At the heart of this site sits an aspartate, the residue that does the chemistry in tRNA pseudouridine synthase B, an enzyme that converts a uridine in tRNA to pseudouridine. Our target is that enzyme, from a Gammaproteobacteria bacterium, and our binder is a minibinder of 93 residues. Let me put both chains up before I name anything by number.

The target: MDGIIFIDKAPNITSNQTLKQIRRELNLKSKSGIVGILDPLATGMLPIVIGKATKLSKHIESFKKTYHVKCELGKKSTTGDYEGIITQSHLDSGKKIHANDIINIFKKFLGKQNQIPPMYSGLKINGKKLYKLARQGIVIPRKPRKIFIYDLKYIQLENLSLEFVVTCSKGTYIRTLVEDICSSLGTSGYVTFLRRIKVGSFSEKNMITINNLPKVINIQSNYFFCPEDILILIPNNGCNISNS

The starting binder: SEEDRLEAVFDAYADKAVERGREDLAEDADDVLDSLLEKKVEIEAEQDDDGSIFLYIDDMDDDEVDDLIDALERVFYAIDGNGSDYLSLQYPN

Structure prediction before any mutation:
């Protein structure tokens, strides 16, 4: 079987565990992969490439993503989510934050962005294995991480829980985005809920949970796409030689 | 060599961990790498110019390898913290 299945990943399971479960449920013997992992705590769209579709992984990885996010204001986390050590924000002045404050801050985050390092400082390890590259003389070029925020949609703020939807370029750090938005609001915050609801043109209607996955894939289903279906979504970049 | 490229990927993540004050996660990354190298798991690592990482894992049908890849994912998630897609995994065999 050659194609792409969009799985609705369950919470508290790794993306690799999800792939292994799919391979067992479908008795897959062919090559397969995951295009863009999801955090173990996250839910939502996980693209599974099978057979010949594994050659499309870089194209799928390049698609923009849409996330449904909830975060708690007034506290910070060592991980940027609820698995970290949660402490009270020293930036919280008791200022009441209204929906319009959030909507106005969201406008400042649209467009080209650089992901900002975490706001708190930690101890750096000197002389630990982190110097391996220098000791071995290997230089790995590192690009500054540039992202693009296409849309930020306010949903609600209730009991210090901010809910929003973000559409962004590949590789956007949602935990960092939350921290930066909250800092601009004059407080701290961390992710309490994360769900990937879109990859490119594919939306929640194109997903299936493992529990609902049939033993034999319906190739006409809303959650399965053959390689040709994906190829028509890839912009023509001036290469008109056979793209099979 | 492929071991050098895999080490470079792990060292890049360990550097991120140190920048975030998570030296414990940098040690965890080193431990996972050491275990993968000790078991001689065949993994090819590719990092694109934008920082995206693709790991191509030989399908050895080995529960210990599966546990190590799960540990790798958990460590990279803990360090990178992205709800997006910088890491992709493939089993080409």
């Amino acid at each position: 079987m050659d194609g792409i299945i969009f799985i609705d990943k369950a919470p508290n399971i790794t993306s690799n565990q999800t792939l292994k479960q799919i391979r067992r449920e479908l008795n897959l013997k062919s090559k397969s992969g995951i295009v863009g992992i999801l955090d173990p705590l996250a839910t939502g769209m996980l693209p599974i490439v099978i057979g010949k579709a594994t050659k499309l992984s870089k194209h799928i990885e390049s698609f923009k993503k849409t996330y449904h996010v909830k975060c708690e204001l007034g506290k910070k986390s060592t991980t940027g989510d609820y698995e970290g050590i949660i402490t009270q924000s020293h930036l919280d002045s008791g200022k009441k934050i209204h929906a319009n404050d959030i909507i106005n801050i969201f406008k400042k985050f649209l467009g080209k962005q650089n992901q900002i390092p975490p706001m708190y400082s930690g101890l750096k390890i000197n002389g630990k294995k982190l110097y391996k590259l220098a000791r071995q003389g290997i230089v790995i070029p590192r690009k500054p991480r540039k992202i693009f925020i296409y849309d930020l949609k306010y949903i609600q703020l209730e009991n210090l829980s901010l809910e929003f939807v973000v559409t962004c370029s590949k590789g956007t750090y949602i935990r960092t985005l939350v921290e930066d938005i909250c800092s601009s609001l004059g407080t701290s915050g961390y992710v309490t809920f994360l769900r990937r609801i879109k990859v490119g043109s594919f939306s929640e209607k194109n997903m299936i949970t493992i529990n609902n996955l049939p033993k034999v894939i319906n190739i006409q289903s809303n959650y399965f796409f053959c390689p040709e279906d994906i190829l028509i979504l890839i912009p023509n970049n001036g290469c008109n030689i056979s793209n099979s | 060599s492929e071991e050098d490229r895999l080490e470079a990927v792990f060292d890049a993540y360990a550097d991120k961990a140190v920048e975030r004050g998570r030296e414990d996660l940098a040690e965890d990354a080193d431990d996972v790498l050491d275990s993968l190298l000790e078991k001689k798991v065949e993994i090819e690592a590719e990092q694109d110019d934008d920082g995206s990482i693709f790991l191509y894992i030989d399908d050895m049908d080995d529960d210990e390898v599966d546990d190590l890849i799960d540990a790798l994912e958990r460590v990279f998630y803990a360090i990178d913290g992205n709800g997006s897609d910088y890491l992709s995994l493939q089993y080409p065999n």

The aspartate is the target's D39. On one side of it lies an exposed strand, S32 to I34, leading into a loop through G36 and I37. Close by is a helix carrying N16, Q17 and K20. Around the rim the surface turns basic, with K58, K65, K129, K170, R142 and R175.

The starting binder answers with two main elements. Its third strand, residues 86 to 91, lines up beside the target's strand, and the backbones of L87, L89 and Y91 hydrogen-bond to those of I37, I34 and S32. Its third helix, carrying I69, D70, E73 and Y77, lies over T14 to N16 and reaches towards D39. Around the edge, binder acids meet target bases: D85 with K65, D50 with K170, and E46 and D48 with K58.

Everything I show, structures and outcomes alike, comes out of a computer model, and nobody has tested any of it at the bench. We change the binder one step at a time, always comparing with the best design so far, which I'll call the reference.

The first step is N82D, in the loop after helix 3. Computed binding stays about level, so the reference is unchanged. N82 only grazes the target's D39, T172 and R175, while D82 rests against Y173. One light contact replaces another, which may be why so little changes.

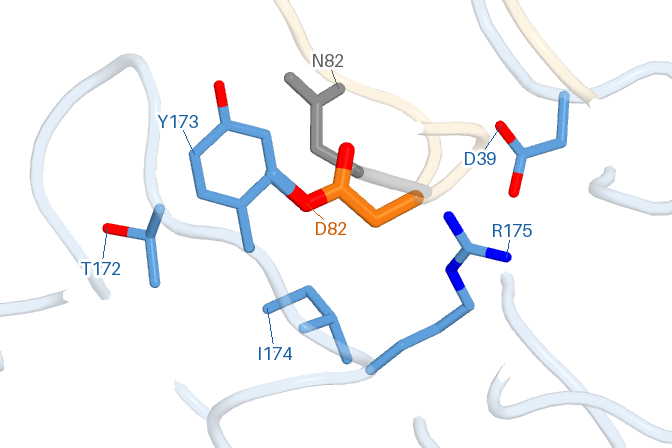
N82D, with the old side chain in gray, the new one in orange, and the target's D39, T172, Y173, I174 and R175 in blue. Here and below, any dashes link polar atoms that lie close in one sampled model; the text counts only contacts that most of the models share.

Next comes F54L, on the binder's second strand. It is predicted neither to stabilize nor to destabilize the complex to any real degree, and the reference stays. F54 packs on S57, K58 and E61 of the target; L54, which is smaller and not aromatic, makes no steady contact there. The likely reading is that this patch of packing adds little to the predicted binding.

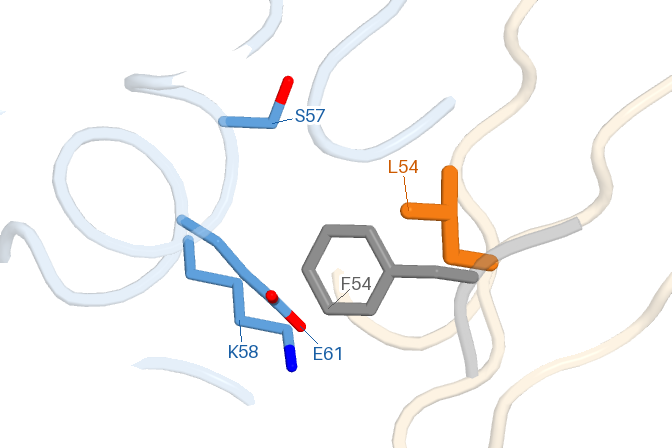
F54L at the binder's second strand, near the target's S57, K58 and E61.

Now Y91R, towards the end of the third strand. The variant is expected to be a much weaker binder, and we keep the reference. Y91 hydrogen-bonds to N16 and packs on L19 and K20. R91 keeps the backbone pairing with S32, but its side chain now lies against R23. A positive charge is probably a poor guest beside K20 and R23, and the aromatic packing is gone as well.

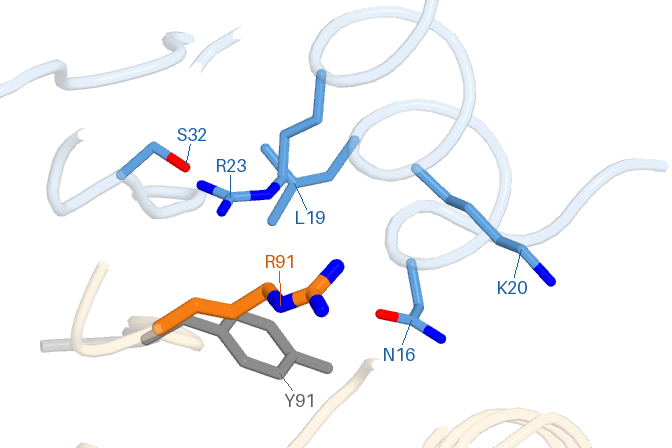
Y91R on the third strand, with the target's N16, L19, K20, R23 and S32.

The following substitution is E73P, in the middle of helix 3. Computed binding goes down sharply, so E73 stays. In the reference, the E73 side chain hydrogen-bonds to the S15 side chain and to the backbone of S15 and N16, and it packs on T14, S15 and I37. With P73 the model no longer places the binder with any confidence, so there are no new contacts to compare. Proline has no carboxylate to make those hydrogen bonds, and it also tends to disrupt helices; either could be behind the loss.

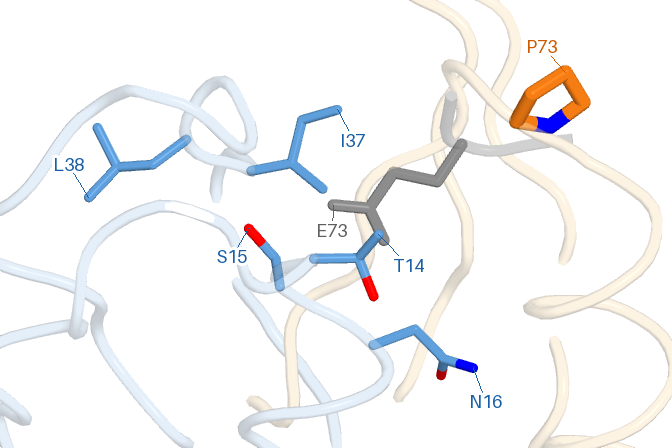
E73P laid onto the earlier design's pose, with the target's T14, S15, N16, I37 and L38.

Three residues earlier on the same helix, we try D70N. The predicted strength hardly moves, and the reference carries on. D70 hydrogen-bonds to T14, N16 and Q17 and packs on Q17. N70 holds on to T14, N16 and the packing, and gives up only the hydrogen bond to Q17. An amide is about the same size and still polar, so it seems able to stand in for the acid here.

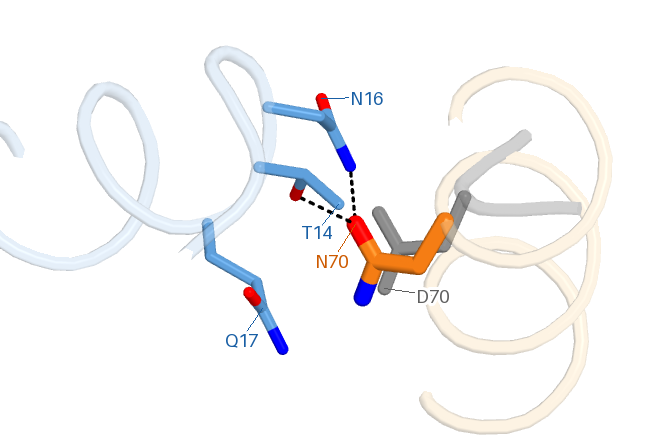
D70N on helix 3, facing the target's T14, N16 and Q17.

Back to position 73, this time with E73K. The complex is predicted to be strongly destabilized, and the reference stands. Again the model finds no pose it trusts, so what K73 might touch can't be read. Lysine, like proline, lacks the carboxylate that serves S15 and N16, and that shared absence is a reasonable suspect for both results.

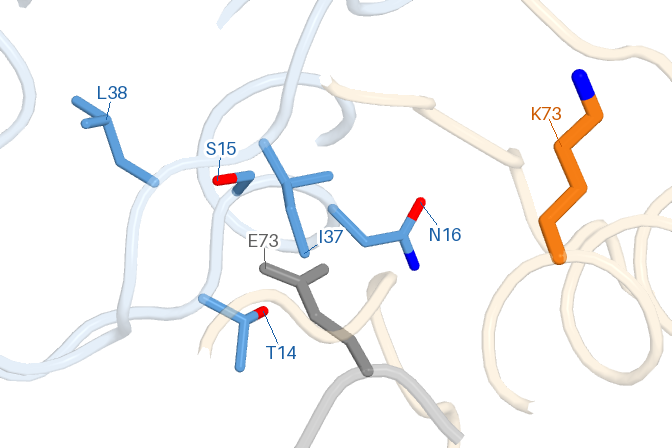
E73K laid onto the earlier design's pose, with the target's T14, S15, N16, I37 and L38.

I69L is a quieter-looking substitution, one helix residue before D70. Yet this is expected to be a far weaker binder, and I69 is kept. I69 packs on the target's N16, and L69 only brushes it. The two side chains are equally greasy and differ mainly in where they branch, so shape may matter. Still, one thinned contact hardly accounts for so large a drop.

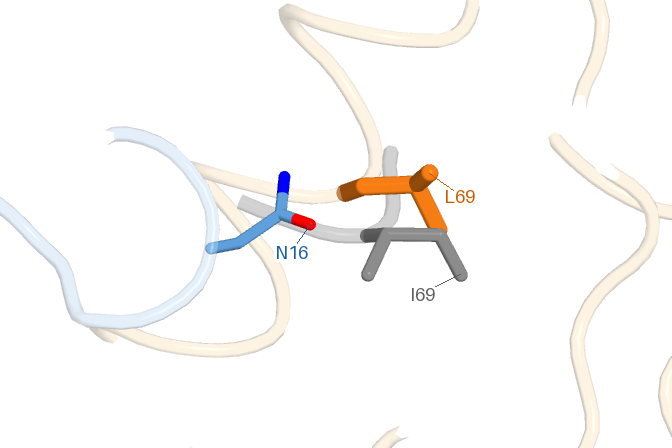
I69L on helix 3, beside the target's N16.

We move to the third strand for S88W. Computed binding falls a long way, and the reference is unchanged. The S88 side chain hydrogen-bonds to the backbone of G36. With W88 the model loses its confident placement of the binder altogether. Tryptophan is far bulkier than serine, so crowding against the target is the likely trouble.

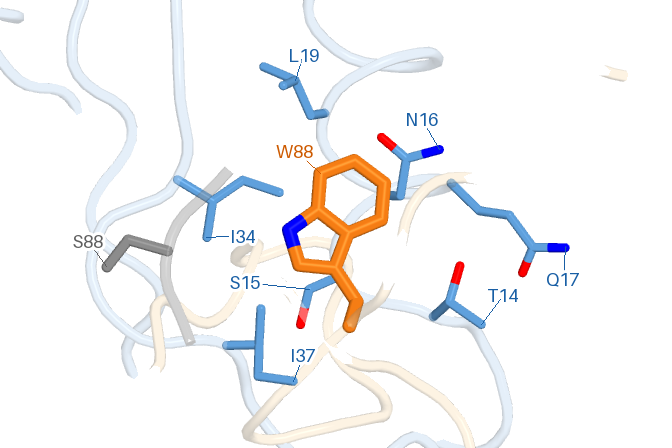
S88W laid onto the earlier design's pose, with the target's T14, S15, N16, Q17, L19, I34 and I37.

Two residues back on that strand, the substitution is Y86M. This one is predicted to stabilize the complex, a plain gain, and it becomes the new reference. Y86 hydrogen-bonds to R145 and packs on R145, G171 and Y173. M86 gives up the hydrogen bond and the contact with Y173, keeps R145 and G171, and adds packing on K170. A flexible, unbranched side chain may settle better along the greasy stretch of a lysine.

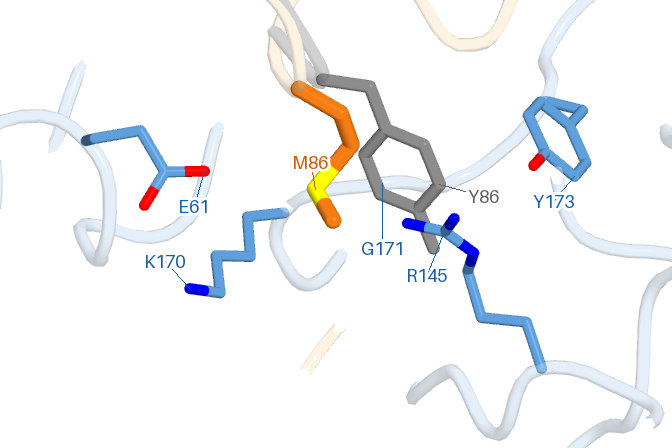
Y86M on the third strand, with the target's E61, R145, K170, G171 and Y173.

With M86 in place, we take R22N, in a loop near the first helix. The computed strength is about what it was, so R22 remains. R22 barely reaches the target's T78 and T79, and N22, being shorter, has no lasting contact. There is little here to lose, which fits the flat result.

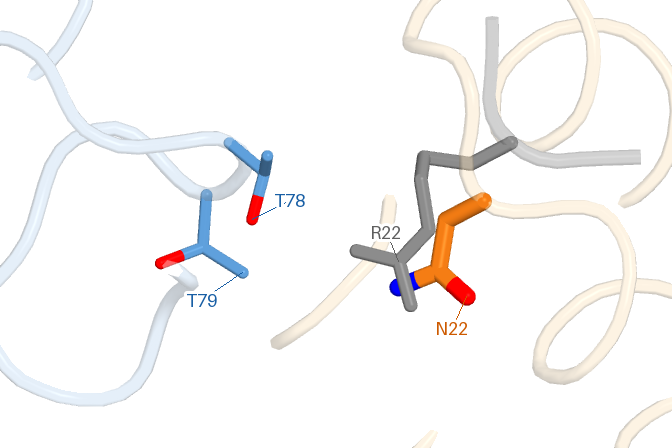
R22N in a binder loop, near the target's T78 and T79.

Position 70 returns with D70H. Computed binding drops heavily, and D70 stays in the reference. The binder shifts on the target, H70 is left packing on T14, and the hydrogen bonds to T14, N16 and Q17 are gone. E73 also loses its hydrogen bond to the S15 side chain. Histidine is larger than aspartate or asparagine, so it may simply not fit where those two do.

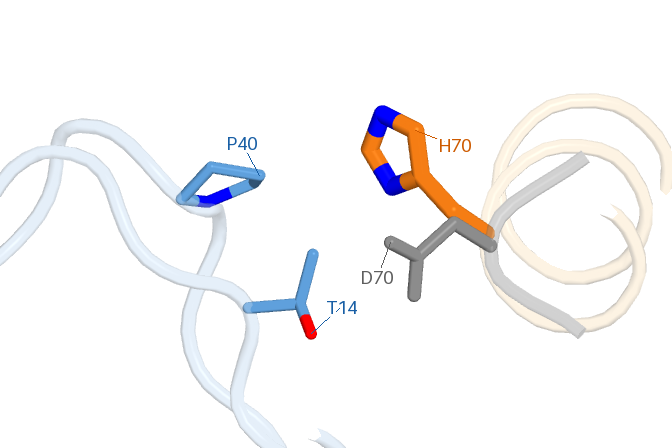
D70H, with the old binder laid onto the new pose, and the target's T14 and P40.

Next is Q90L, on the third strand. It is expected to bind much more weakly, and the reference holds. The Q90 side chain hydrogen-bonds to the target's S57. For L90 the model gives no placement it can stand behind. Leucine cannot make a side-chain hydrogen bond, and that missing polar partner is a plausible cause.

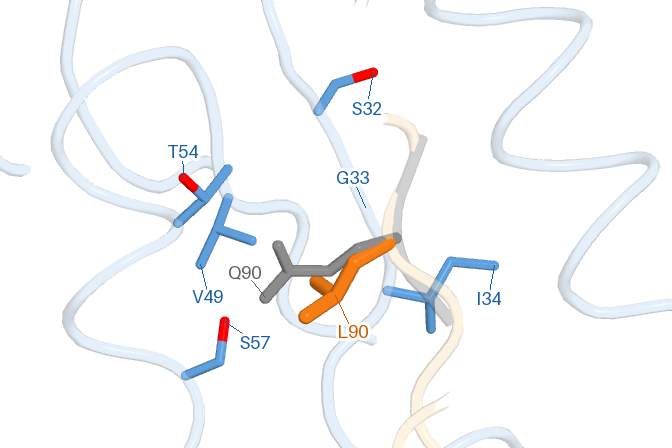
Q90L on the third strand, with the target's S32, G33, I34, V49, T54 and S57.

Then Q47E, on the binder's first strand. Computed binding goes up, clearly, and E47 joins M86 in the new reference. Yet neither Q47 nor E47 makes a steady contact with the target. Elsewhere, V18 and E19 now pack on Y120, R74 packs on P40, and M86 no longer packs on R145. An added negative charge could suit a target this basic, but the contacts don't show that, and the gain stays unexplained.

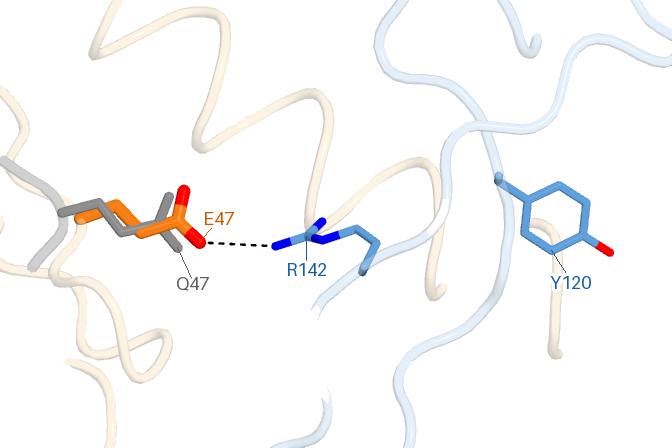
Q47E on the binder's first strand, with the target's Y120 and R142.

N82D comes round again, now on this newer reference. It makes no real difference to the predicted strength, and N82 is retained. Here N82 hydrogen-bonds to D39 through its backbone, and also bonds to R175 and packs on it. D82 forms a salt bridge with R175 and reaches the backbone of I174 and R175, but it puts a negative charge close to D39. Attraction on one side and repulsion on the other may roughly cancel.

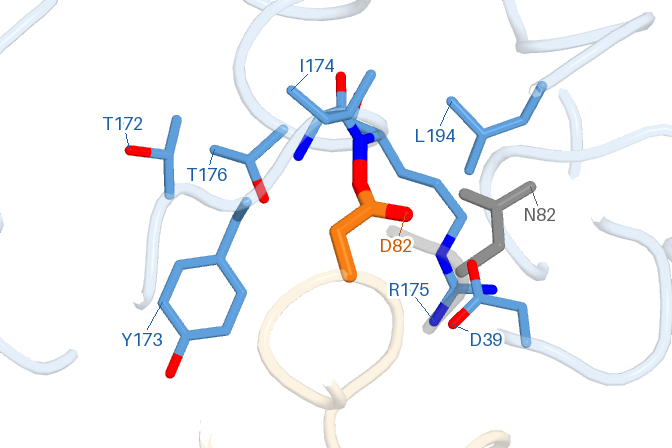
N82D in the newer design, with the target's D39, T172, Y173, I174, R175, T176 and L194.

L89M follows, in the middle of the third strand. The prediction is a near tie, so L89 stays. L89 packs on N16, I34 and I37; M89 shows none of that packing but keeps the backbone pairing with I34. That surviving pairing may be enough to hold the strand in place.

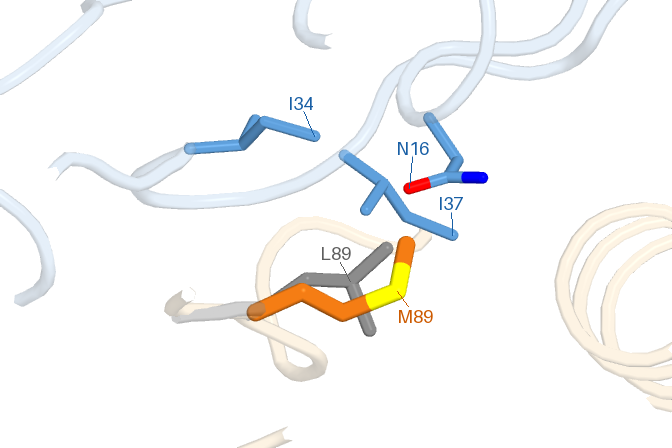
L89M on the third strand, beside the target's N16, I34 and I37.

On the second strand we test S52K. It is predicted to destabilize the complex badly, and the reference is kept. S52 hydrogen-bonds to E61 and K170. With K52 there is no longer a trustworthy pose to inspect. Lysine could have suited E61, but it is long and would bring a positive charge towards K170, which probably counts against it.

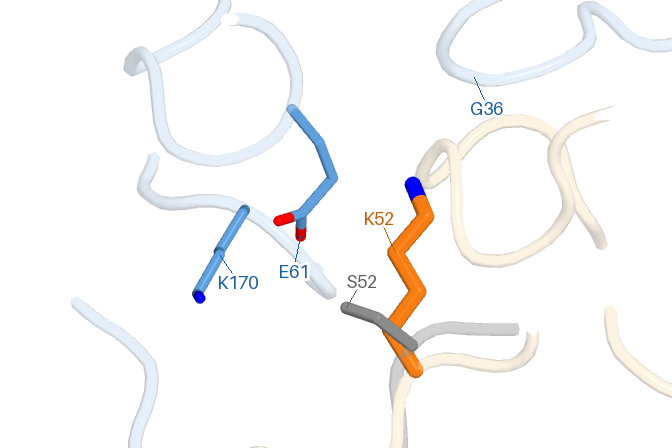
S52K on the second strand, with the target's G36, E61 and K170.

And S88 once more, as S88G. The computed binding is far weaker, and the serine remains. G88 has only slight contact with I34 and G36, and the hydrogen bond to the G36 backbone is gone. Glycine has no side chain to make it, which is the simplest explanation on offer.

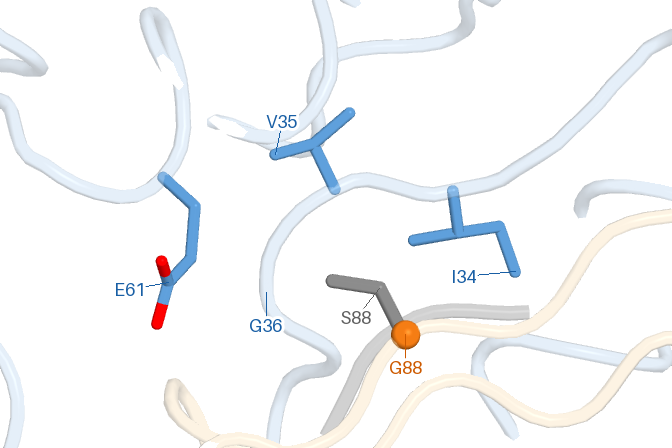
S88G on the third strand, with the target's I34, V35, G36 and E61.

That leaves the design carrying Y86M and Q47E as the best of the run, and it is expected to be a far stronger binder than the one we began with. The model is confident of its interface.

The final binder: SEEDRLEAVFDAYADKAVERGREDLAEDADDVLDSLLEKKVEIEAEEDDDGSIFLYIDDMDDDEVDDLIDALERVFYAIDGNGSDMLSLQYPN

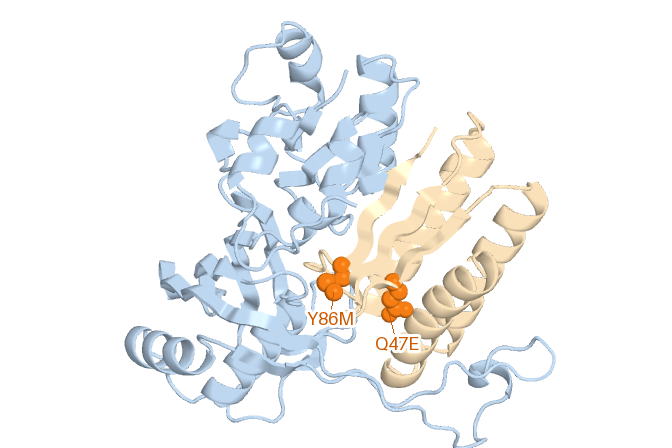
The whole final complex, with the target in pale blue, the binder in pale orange, and the side chains that differ from the start as orange spheres.

So what does this target want from a binder? The predictions favor a strand laid beside S32 to I37 and a helix over T14 to N16, with side chains there that are chosen closely.

On the helix, keep glutamate at 73, since both lysine and proline fail. At 70, use a small polar side chain: aspartate and asparagine serve equally, histidine does not. Isoleucine at 69 is favored over leucine, though the contacts only partly say why.

On the strand, position 88 wants serine, small but able to hydrogen-bond; glycine offers too little and tryptophan too much. Glutamine suits 90 where leucine fails, and tyrosine suits 91 where arginine fails. Methionine is better than tyrosine at 86, next to K170 and G171, while 89 accepts leucine or methionine. On the neighboring strand, serine at 52 is favored over lysine.

Positions 22, 54 and 82 tolerate the changes tried, so they are the freer places to vary. Glutamate at 47 helps in the model for reasons we can't see.

As for what to avoid, the predictions speak against positive charge at 91, near K20 and R23, and at 52, near K170. They also speak against bulk at 88, and against giving up the polar groups that meet S15, N16, G36 and S57. The acids facing the basic rim look sensible on charge grounds, but apart from D70, none of them was varied there, so their individual worth remains an open question.